User: My target is a DUF1667 domain-containing protein from an Oscillospiraceae bacterium: MNRELTCIICPKGCLLRVEGNESDLIATGNACPRGAQYAKQECTNPVRTLTTVLRVSNRCDTMVAVKTLRPIPKAAIPAAMAQLRNITVTAPVSIGDTVLDDLFGSPVVVTKGAE

My starting antibody Fv is: VH: QVQLQQSDAELVKPGASVKISCKASGYTNTNRIMHWVKQKPEQGLEWIGYIQIEFNMIKYNEKFKGKATLTADKSSSTAYMQLNSLTSEDSAVYFCKMGAFKYWGQGTTLTVSS VL: DIVMTQSQKFMSTSLGNRVSVTCKASQNILKLLAWFQQKPGQSPKTLIYSAKKRFSGVPDRFTGSGSGTDFTLTINNVQSEDLAEYFCQQGYSEPLTFGGGTKLEIK

Here is the predicted structure of the unmutated complex.
């Protein structure tokens, strides 16, 4: 393996290089340890925090913002979005409310509510 | 109706390995996450880890890395937990659990005895 | 690791009474808390999830409340079949951790 990628852990945007076999990967170019871990994870088992909006059933033209509390498998995003598309919430909805207890390994919580 | 059926109780010798199964039936959600939990008498419950069956995504409690190995068979909706290098400290009831907090298996008693 | 504390290890009550089982998290866990019931010799059964949502088939005399760090399971009109141990579990941060349990006895 020999791949280049941009670190997304912080605003620095370090240019990372991952080299070697899957059992013995070496990451370079990182300014912090989290960058090296991110690079190895991305090359073997990528994960993402999913963010989206959900419709509010008892409000006109109103949405709430939600996110997964923990990163979920990148490959799961299409299935996760398909599941979320069928969910509406009922106002009032507050920041921190739980929409789903488990979406591919993470709860889904509200980040912008609706009155 | 969702049911989790675990394999039968095991009596094994120290140093051996055992593989406990948990078969899910009646669960139609495409997000199948099987958690494993250890319960020793008088010591409460410990989370071992989980396997997300569709994507083979596995998380372990650090305490159980090297002790437990989680696998699954998608087609049979069956999860497995292998416990290695068994000692008397591994004697416990082991539960599978699916649907985050919702469904529990009946438990599998493991006795490690010389 | 998030420590879940159930300060009362044993509780005694009489049929028909109201009891409250408490669970305290070592940090804010939002509403990501479940309550389980375990009768002697049986597997746990889910009562409450998301702090206050009753699982299917659970009698309405079981109610959950709280958010953040302080949570309560309330059992109204205690019945003889409520003789059990009650556990909380947080779903906020891995490793997922359980409370130590509260054993309910009926006089």
């Amino acid at each position: 393996m020999n791949r280049e990628l941009t670190c997304i852990i912080c605003p620095k945007g370090c240019l990372l290089r991952v080299e070697g076999n899957e059992s013995d990967l070496i990451a370079t170019g990182n300014a912090c340890p989290r960058g090296a871990q991110y690079a190895k994870q991305e090359c073997t088992n990528p994960v993402r925090t999913l963010t989206t909006v959900l419709r509010v059933s008892n409000r006109c033209d109103t949405m709430v913002a939600v996110k997964t509390l923990r990163p979920i498998p990148k490959a799961a995003i299409p299935a996760a979005m398909a599941q979320l598309r069928n969910i509406t919430v009922t106002a009032p909805v507050s920041i921190g409310d739980t929409v789903l207890d488990d979406l591919f390994g993470s709860p889904v919580v509200v980040t912008k509510g609706a009155e | 109706q969702v049911q989790l059926q675990q394999s039968d109780a095991e009596l094994v010798k120290p140093g051996a390995s055992v593989k406990i199964s948990c078969k899910a039936s009646g669960y139609t959600n495409t997000n199948r996450i099987m958690h494993w939990v250890k319960q020793k008498p008088e010591q409460g419950l410990e989370w071992i880890g989980y396997i997300q069956i569709e994507f083979n995504m596995i998380k372990y409690n650090e305490k159980f890395k090297g002790k437990a190995t989680l696998t699954a068979d998608k087609s049979s909706s069956t999860a497995y937990m292998q416990l290695n290098s068994l000692t008397s400290e591994d004697s416990a009831v082991y539960f599978c659990k699916m649907g985050a907090f919702k469904y529990w298996g009946q438990g599998t008693t493991l006795t490690v005895s010389s | 690791d998030i420590v879940m504390t159930q300060s009362q290890k044993f509780m005694s009550t009489s049929l028909g009474n109201r009891v409250s089982v408490t669970c305290k998290a070592s940090q804010n866990i939002l509403k990501l808390l479940a309550w389980f019931q375990q009768k002697p010799g049986q597997s746990p059964k889910t009562l409450i999830y998301s702090a206050k949502k009753r699982f299917s088939g659970v009698p309405d005399r079981f109610t959950g409340s709280g958010s953040g760090t302080d949570f309560t399971l309330t059992i109204n009109n205690v019945q003889s079949e409520d003789l059990a141990e009650y556990f909380c579990q947080q779903g906020y941060s891995e490793p997922l951790t359980f409370g130590g349990g509260t054993k309910l006895e009926i006089k």

How does it sit?

Advisor: All structures and binding outcomes here are computed, not measured. H: and L: mark the binder's heavy and light chains, each numbered sequentially; unprefixed residues are the target's.

The Fv mainly covers target loops. H:Asn31, H:Ile33, H:Gln52 and H:Phe55 surround Phe104, with H:Asn31 hydrogen-bonding to the backbone of Asp102 and Phe104. L:Leu32 rests on Thr98 and Pro107, and L:Tyr92 on Leu69. Salt bridges join L:Lys31 to Asp97 and L:Glu94 to Arg70. Each trial edits the best design so far, the parent.

User: Does L:L32H + L:Y92F favour binding or disfavour it?

Advisor: It strongly disfavours it, by prediction. No reliable pose emerges. Histidine puts a polar ring where leucine meets Thr98 and Pro107, while phenylalanine drops the tyrosine hydroxyl near Leu69. This trial cannot separate their effects.

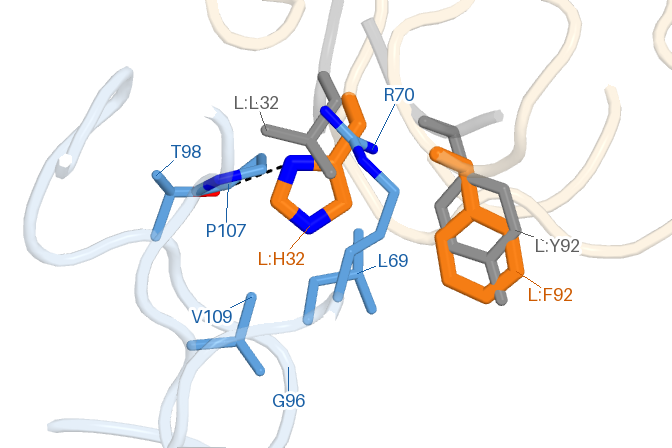
L:L32H + L:Y92F near Leu69, Arg70, Thr98 and Pro107, with old side chains gray, new ones orange and target residues blue. Here and below, any dashes link polar atoms that lie close in one sampled model; a bond that most other predictions lack is treated as absent in the text.

User: Would you expect L:L30V + L:Y49I + L:Y92R to help this binder engage the target?

Advisor: No, it is predicted to hinder engagement. L:Arg92 loses tyrosine's packing on Leu69 and its backbone hydrogen bond to Arg70, perhaps because a positive charge suits neither neighbour. The other two positions only graze Gly96 and Asp101, before and after.

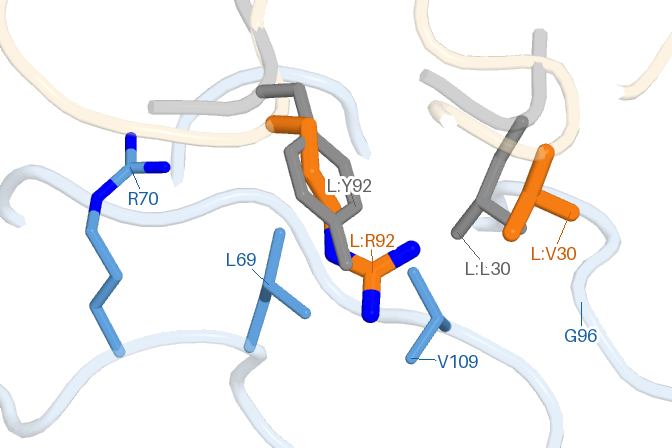
L:Y92R and L:L30V beside Leu69, Arg70 and Gly96.

User: Suppose someone swapped in L:S50L + L:Y92M + L:E94I. Would that be an upgrade?

Advisor: No, a predicted downgrade. L:Leu50 gains packing on Thr98 and Asp101, and L:Met92 keeps tyrosine's contacts. L:Ile94 still touches Arg70 but cannot form the salt bridge. The added packing may not repay the lost charge pair and aromatic ring.

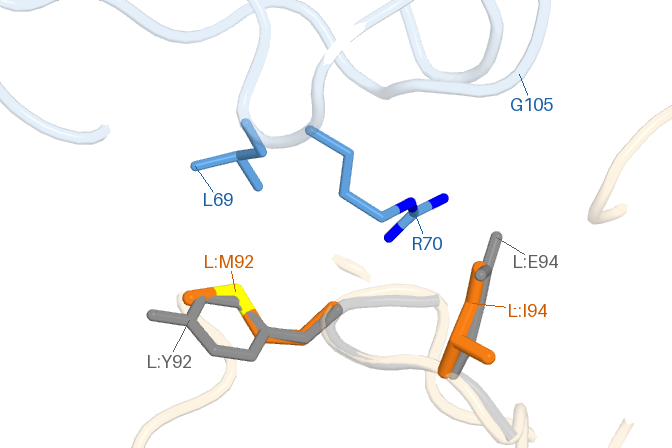
L:Y92M and L:E94I beside Leu69 and Arg70.

User: Is H:F55L + L:Y92W expected to increase affinity?

Advisor: No; a decrease is expected. In CDR-H2, the smaller H:Leu55 keeps Ala76 and Phe104 but loses Ala75, so phenylalanine probably covers this nonpolar patch better. L:Trp92 retains tyrosine's contacts, though its bulk could also cost something.

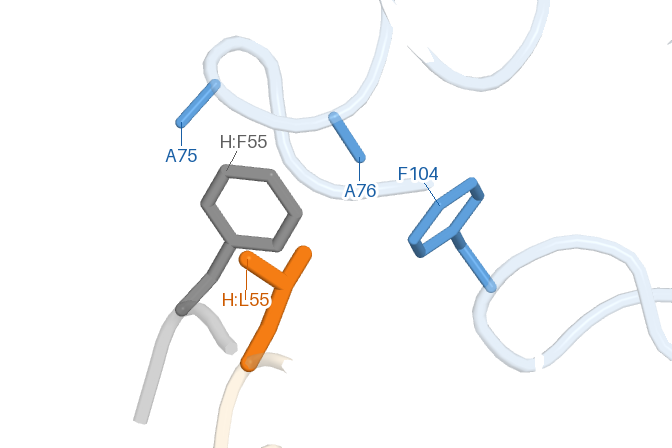
H:F55L beside Ala75, Ala76 and Phe104.

User: Does H:I33A + L:E94L favour binding?

Advisor: It seems neutral in the prediction, so the parent stays. H:Ala33 gives up packing on Phe104, and L:Leu94 touches Arg70 without a salt bridge. H:Ala100 gains contact with Asp101. Apparently neither lost interaction is indispensable.

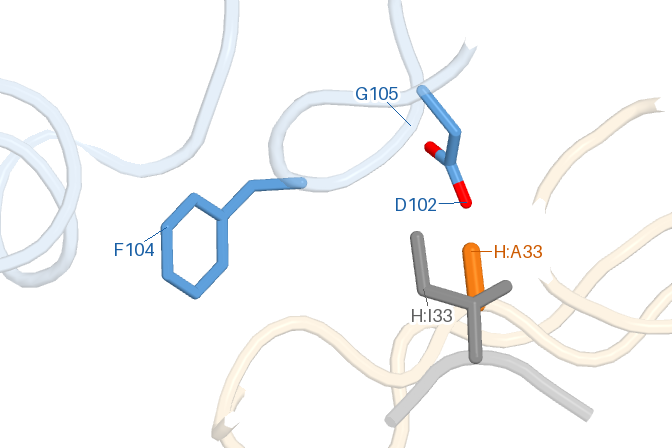
H:I33A beside Asp102, Phe104 and Gly105.

User: Should H:N31I + L:E94W help engagement?

Advisor: No, it should hinder it severely, and the model finds no dependable pose. Isoleucine lacks the amide that lets H:Asn31 bond to the target backbone, while tryptophan replaces Arg70's charge partner with bulk. Since leucine is tolerated at L:94, I suspect the lost amide, though tryptophan's size may contribute.

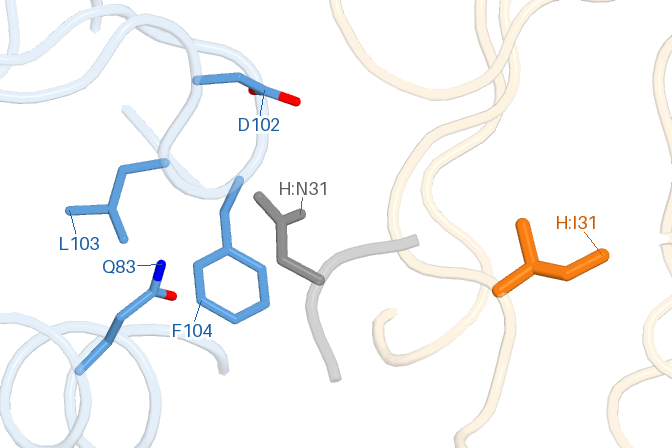
H:N31I, laid onto the earlier design's pose, near Asp102, Leu103 and Phe104.

User: Would H:T30L + L:Y92F be an upgrade?

Advisor: Yes, a predicted upgrade, and this becomes the parent. The contacts don't explain it: H:Leu30 only brushes Phe104, as threonine does, and L:Phe92 keeps the Leu69 packing and backbone bond to Arg70. Tolerance of phenylalanine here does suggest that L:L32H drives the first trial's loss.

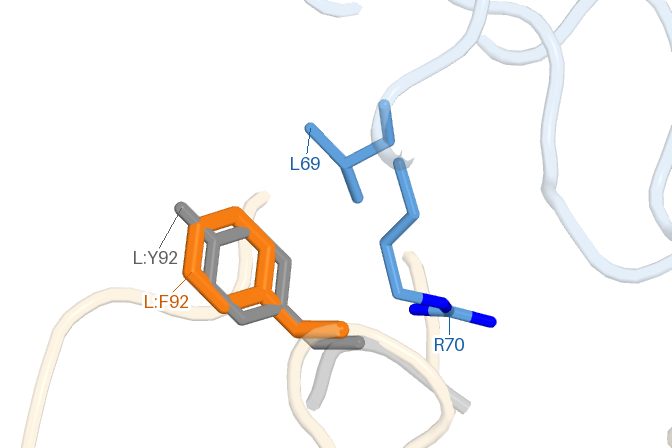
L:Y92F beside Leu69 and Arg70.

User: Is L:L32Y + L:S50D expected to raise affinity?

Advisor: No; a decrease is expected. L:Tyr32 trades Pro107 for Leu69, Val109 and a hydrogen bond to the Gly96 backbone. L:Asp50 bonds to Thr98 but brings negative charge close to Asp97. Despite new heavy-chain contacts, H:Asn31 loses its Phe104 bond and H:Phe55 leaves Pro73 and Ala75. Repulsion and a shifted fit may outweigh the gains.

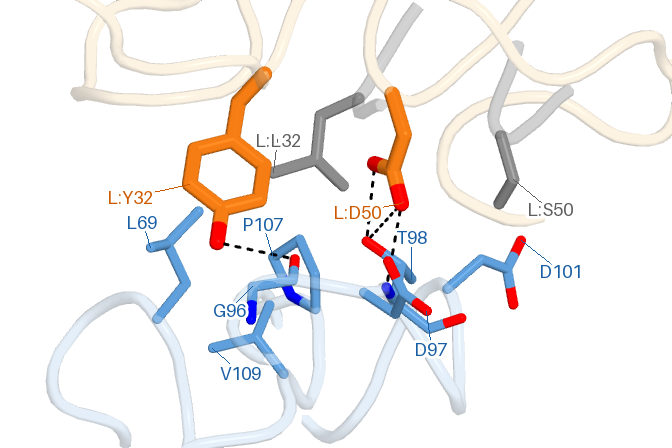
L:L32Y and L:S50D near Gly96, Asp97, Thr98 and Pro107.

User: Which way does H:G99S + L:Y49L + L:E94M move binding?

Advisor: Neither way, the prediction suggests, so none is kept. In CDR-H3, H:Ser99 adds a hydrogen bond to Asp102. Framework residue L:Leu49 largely loses tyrosine's contact with Asp101, and L:Met94 touches Arg70 without pairing its charge. These changes plausibly cancel.

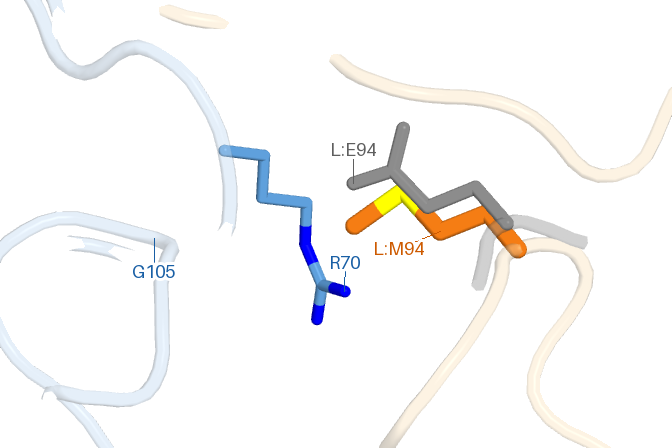
L:E94M beside Arg70 and Gly105.

User: Would you expect L:K31A + L:L32K to help?

Advisor: No, it should hinder engagement greatly. The model cannot place the binder confidently. Alanine removes Asp97's salt-bridge partner, and lysine puts charge where leucine meets nonpolar Pro107. Moving the positive charge one place along CDR-L1 apparently cannot preserve the fit.

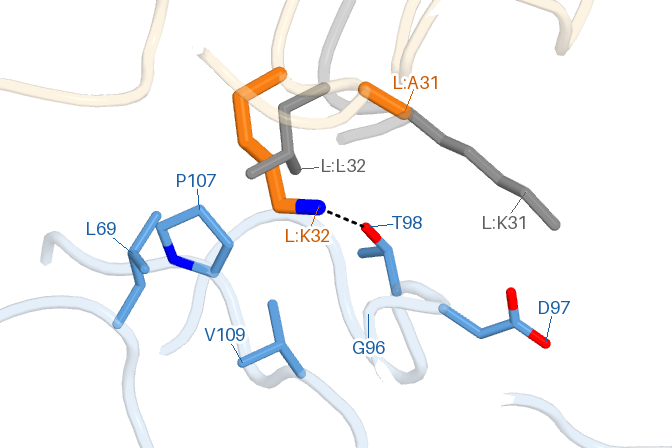
L:L32K and L:K31A near Asp97, Thr98 and Pro107.

User: Suppose someone swapped in H:N29S + H:Q52L. An upgrade?

Advisor: Yes, a predicted upgrade, and the new parent. H:Leu52 keeps glutamine's contact with Phe104 and adds Pro73, both natural partners for a hydrophobic side chain. H:Ser29 gives up a faint touch on Gln83. Nearby, H:Leu30 now packs on Phe104 and H:Asn31 gains a bond to Asp102. Either edit could contribute.

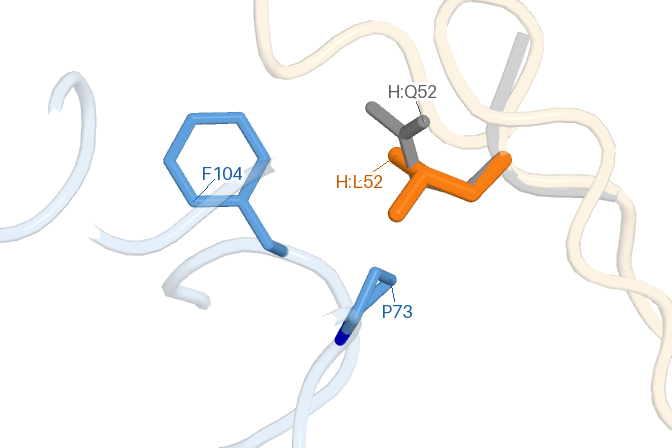
H:Q52L beside Pro73 and Phe104.

User: Is an affinity increase expected from L:L30I + L:S93R?

Advisor: No; a decrease is expected. Contacts offer little explanation: L:Ile30 meets Gly96 as leucine does, and L:Arg93, like serine, only skims Arg70. Repulsion between the arginines is one possibility.

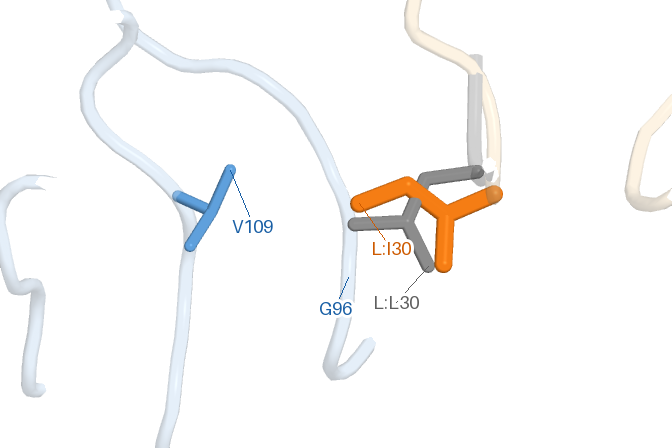
L:L30I beside Gly96 and Val109.

User: Does H:M34I + L:K31Y favour or disfavour binding?

Advisor: Neither, by prediction, and the parent stands. H:34 makes no steady target contact either way. L:Tyr31 replaces the Asp97 salt bridge with packing, and H:Asn56 gains a backbone bond to Asn45. That salt bridge therefore seems replaceable.

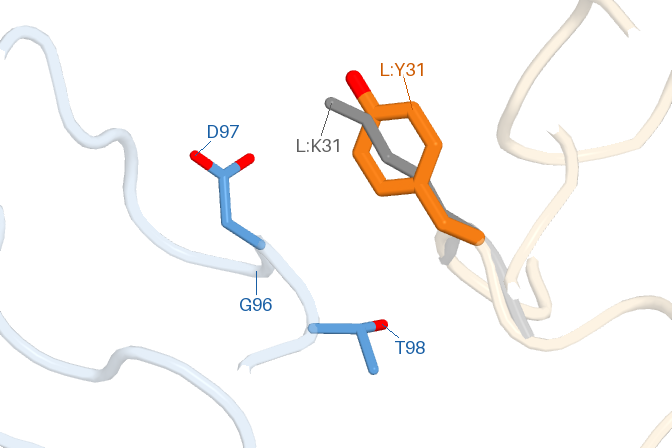
L:K31Y beside Gly96, Asp97 and Thr98.

User: Should H:I33V + L:K52S + L:F92Y help engagement?

Advisor: Yes, it is predicted to help, and all three carry forward. In this parent H:Ile33 only grazes Asp102 and Gly105, whereas the smaller valine packs on both and on Phe104, perhaps letting the loop settle closer. H:Ala100 gains a backbone bond to Asp102, H:Lys102 a salt bridge to Asp101, and H:Tyr50 contact with Gly105. H:Asn31 loses its extra Asp102 bond, and L:Tyr49 its Asp101 packing. L:52 stays off the interface, and the restored L:Tyr92 keeps the same contacts. No edit earns sole credit.

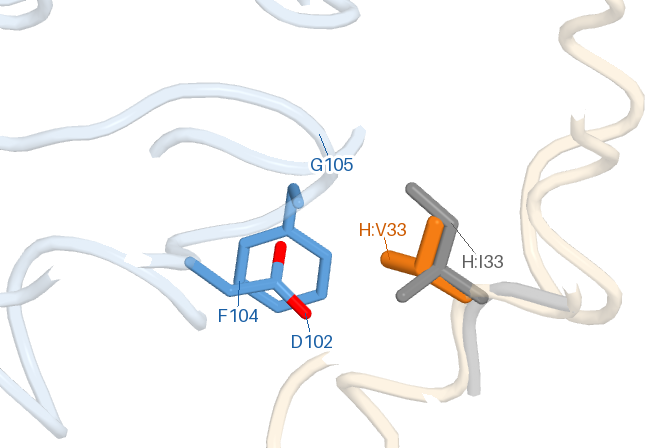
H:I33V beside Asp102, Phe104 and Gly105.

User: Would H:A100V + L:L30G + L:E94D be an upgrade?

Advisor: No, a predicted downgrade. H:Val100 adds packing on Asp101, but L:Gly30 loses Gly96, and the shorter L:Asp94 scarcely reaches Arg70. The salt bridges to Arg70, Asp97 and Asp101 all disappear, and their combined loss may be too much.

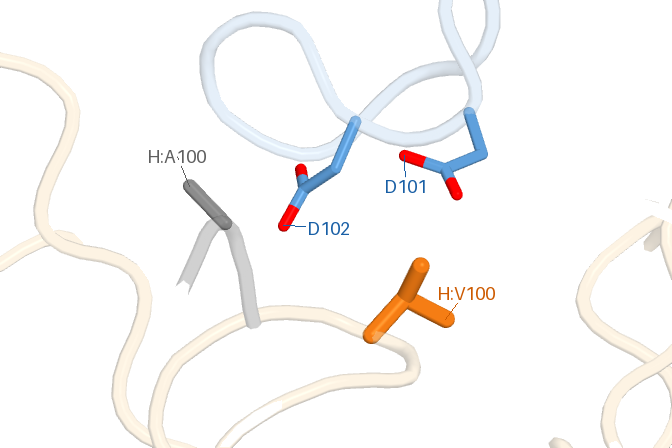
H:A100V beside Asp101 and Asp102, with the old binder laid onto the new pose.

User: Is H:N31M + L:Y92I expected to increase affinity?

Advisor: No; a large decrease is expected. H:Met31 touches Ala79 and Phe104 but loses both hydrogen bonds to the target backbone. Neighbouring packing and the Asp101 salt bridge also go. L:Ile92 retains tyrosine's contacts, so the missing amide is again the likelier cause.

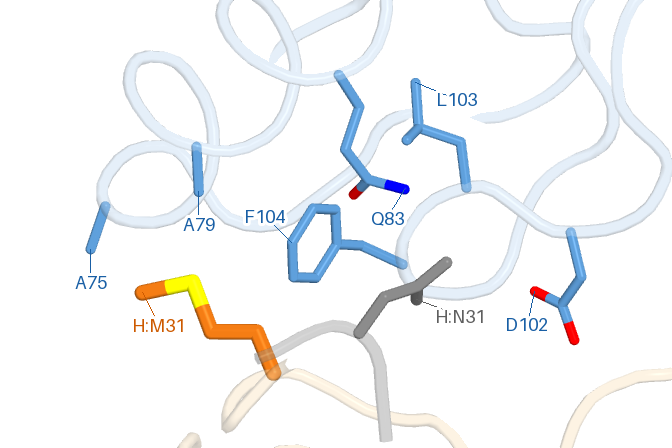
H:N31M near Ala79, Asp102, Leu103 and Phe104.

User: Does L:L30H + L:L96W favour binding?

Advisor: It is predicted to disfavour it strongly. L:His30 keeps the Gly96 contact, and L:Trp96 packs on Arg70, which leucine only brushes. However, L:Ser50 and L:Lys53 lose their Thr98 contacts, and the Asp101 salt bridge breaks. The larger rings may nudge the binder out of position.

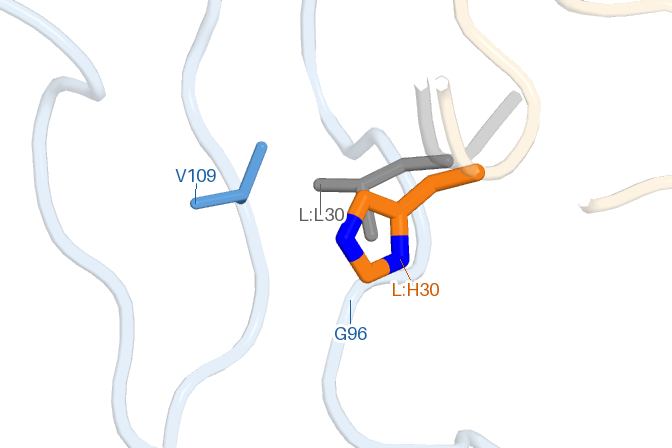
L:L30H beside Gly96 and Val109.

User: Which design comes out best?

Advisor: The one carrying H:N29S + H:T30L + H:I33V + H:Q52L + L:K52S, with L:Tyr92 restored. It has a confident modelled interface and is predicted to bind far better than the start.

Its sequence is: VH: QVQLQQSDAELVKPGASVKISCKASGYTSLNRVMHWVKQKPEQGLEWIGYILIEFNMIKYNEKFKGKATLTADKSSSTAYMQLNSLTSEDSAVYFCKMGAFKYWGQGTTLTVSS VL: DIVMTQSQKFMSTSLGNRVSVTCKASQNILKLLAWFQQKPGQSPKTLIYSASKRFSGVPDRFTGSGSGTDFTLTINNVQSEDLAEYFCQQGYSEPLTFGGGTKLEIK

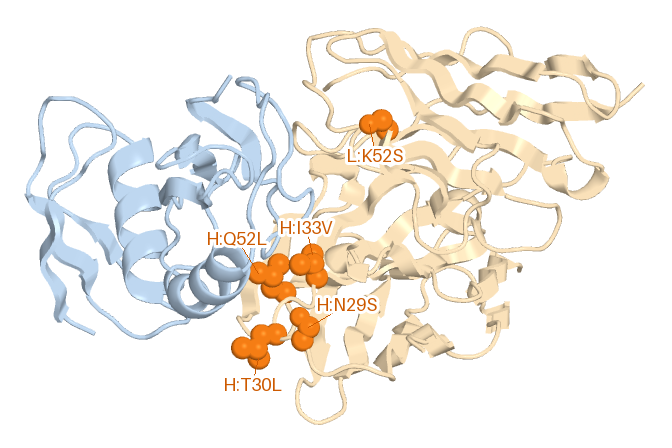
The whole final complex, with the target pale blue, the binder pale orange and side chains that differ from the start as orange spheres.

User: What does this target want from a binder?

Advisor: The predictions favour hydrophobic cover around Phe104 and Pro73: leucine at H:30 and H:52, compact valine at H:33, and phenylalanine at H:55, reaching Ala75 and Ala76. Within that cover, they favour asparagine at H:31 to bond with the target backbone.

On the light chain, they favour leucine at L:32 against Thr98 and Pro107, and tyrosine or phenylalanine at L:92 against Leu69. L:Lys31, L:Glu94 and H:Lys102 complement Asp97, Arg70 and Asp101, although the first two bridges each seem expendable alone.

Because edits come in groups, the cautions are inferences: avoid hydrophobic replacements at H:31, polar or bulky residues at L:32, tryptophan at L:94 or L:96, and like charges beside Asp97 or Arg70.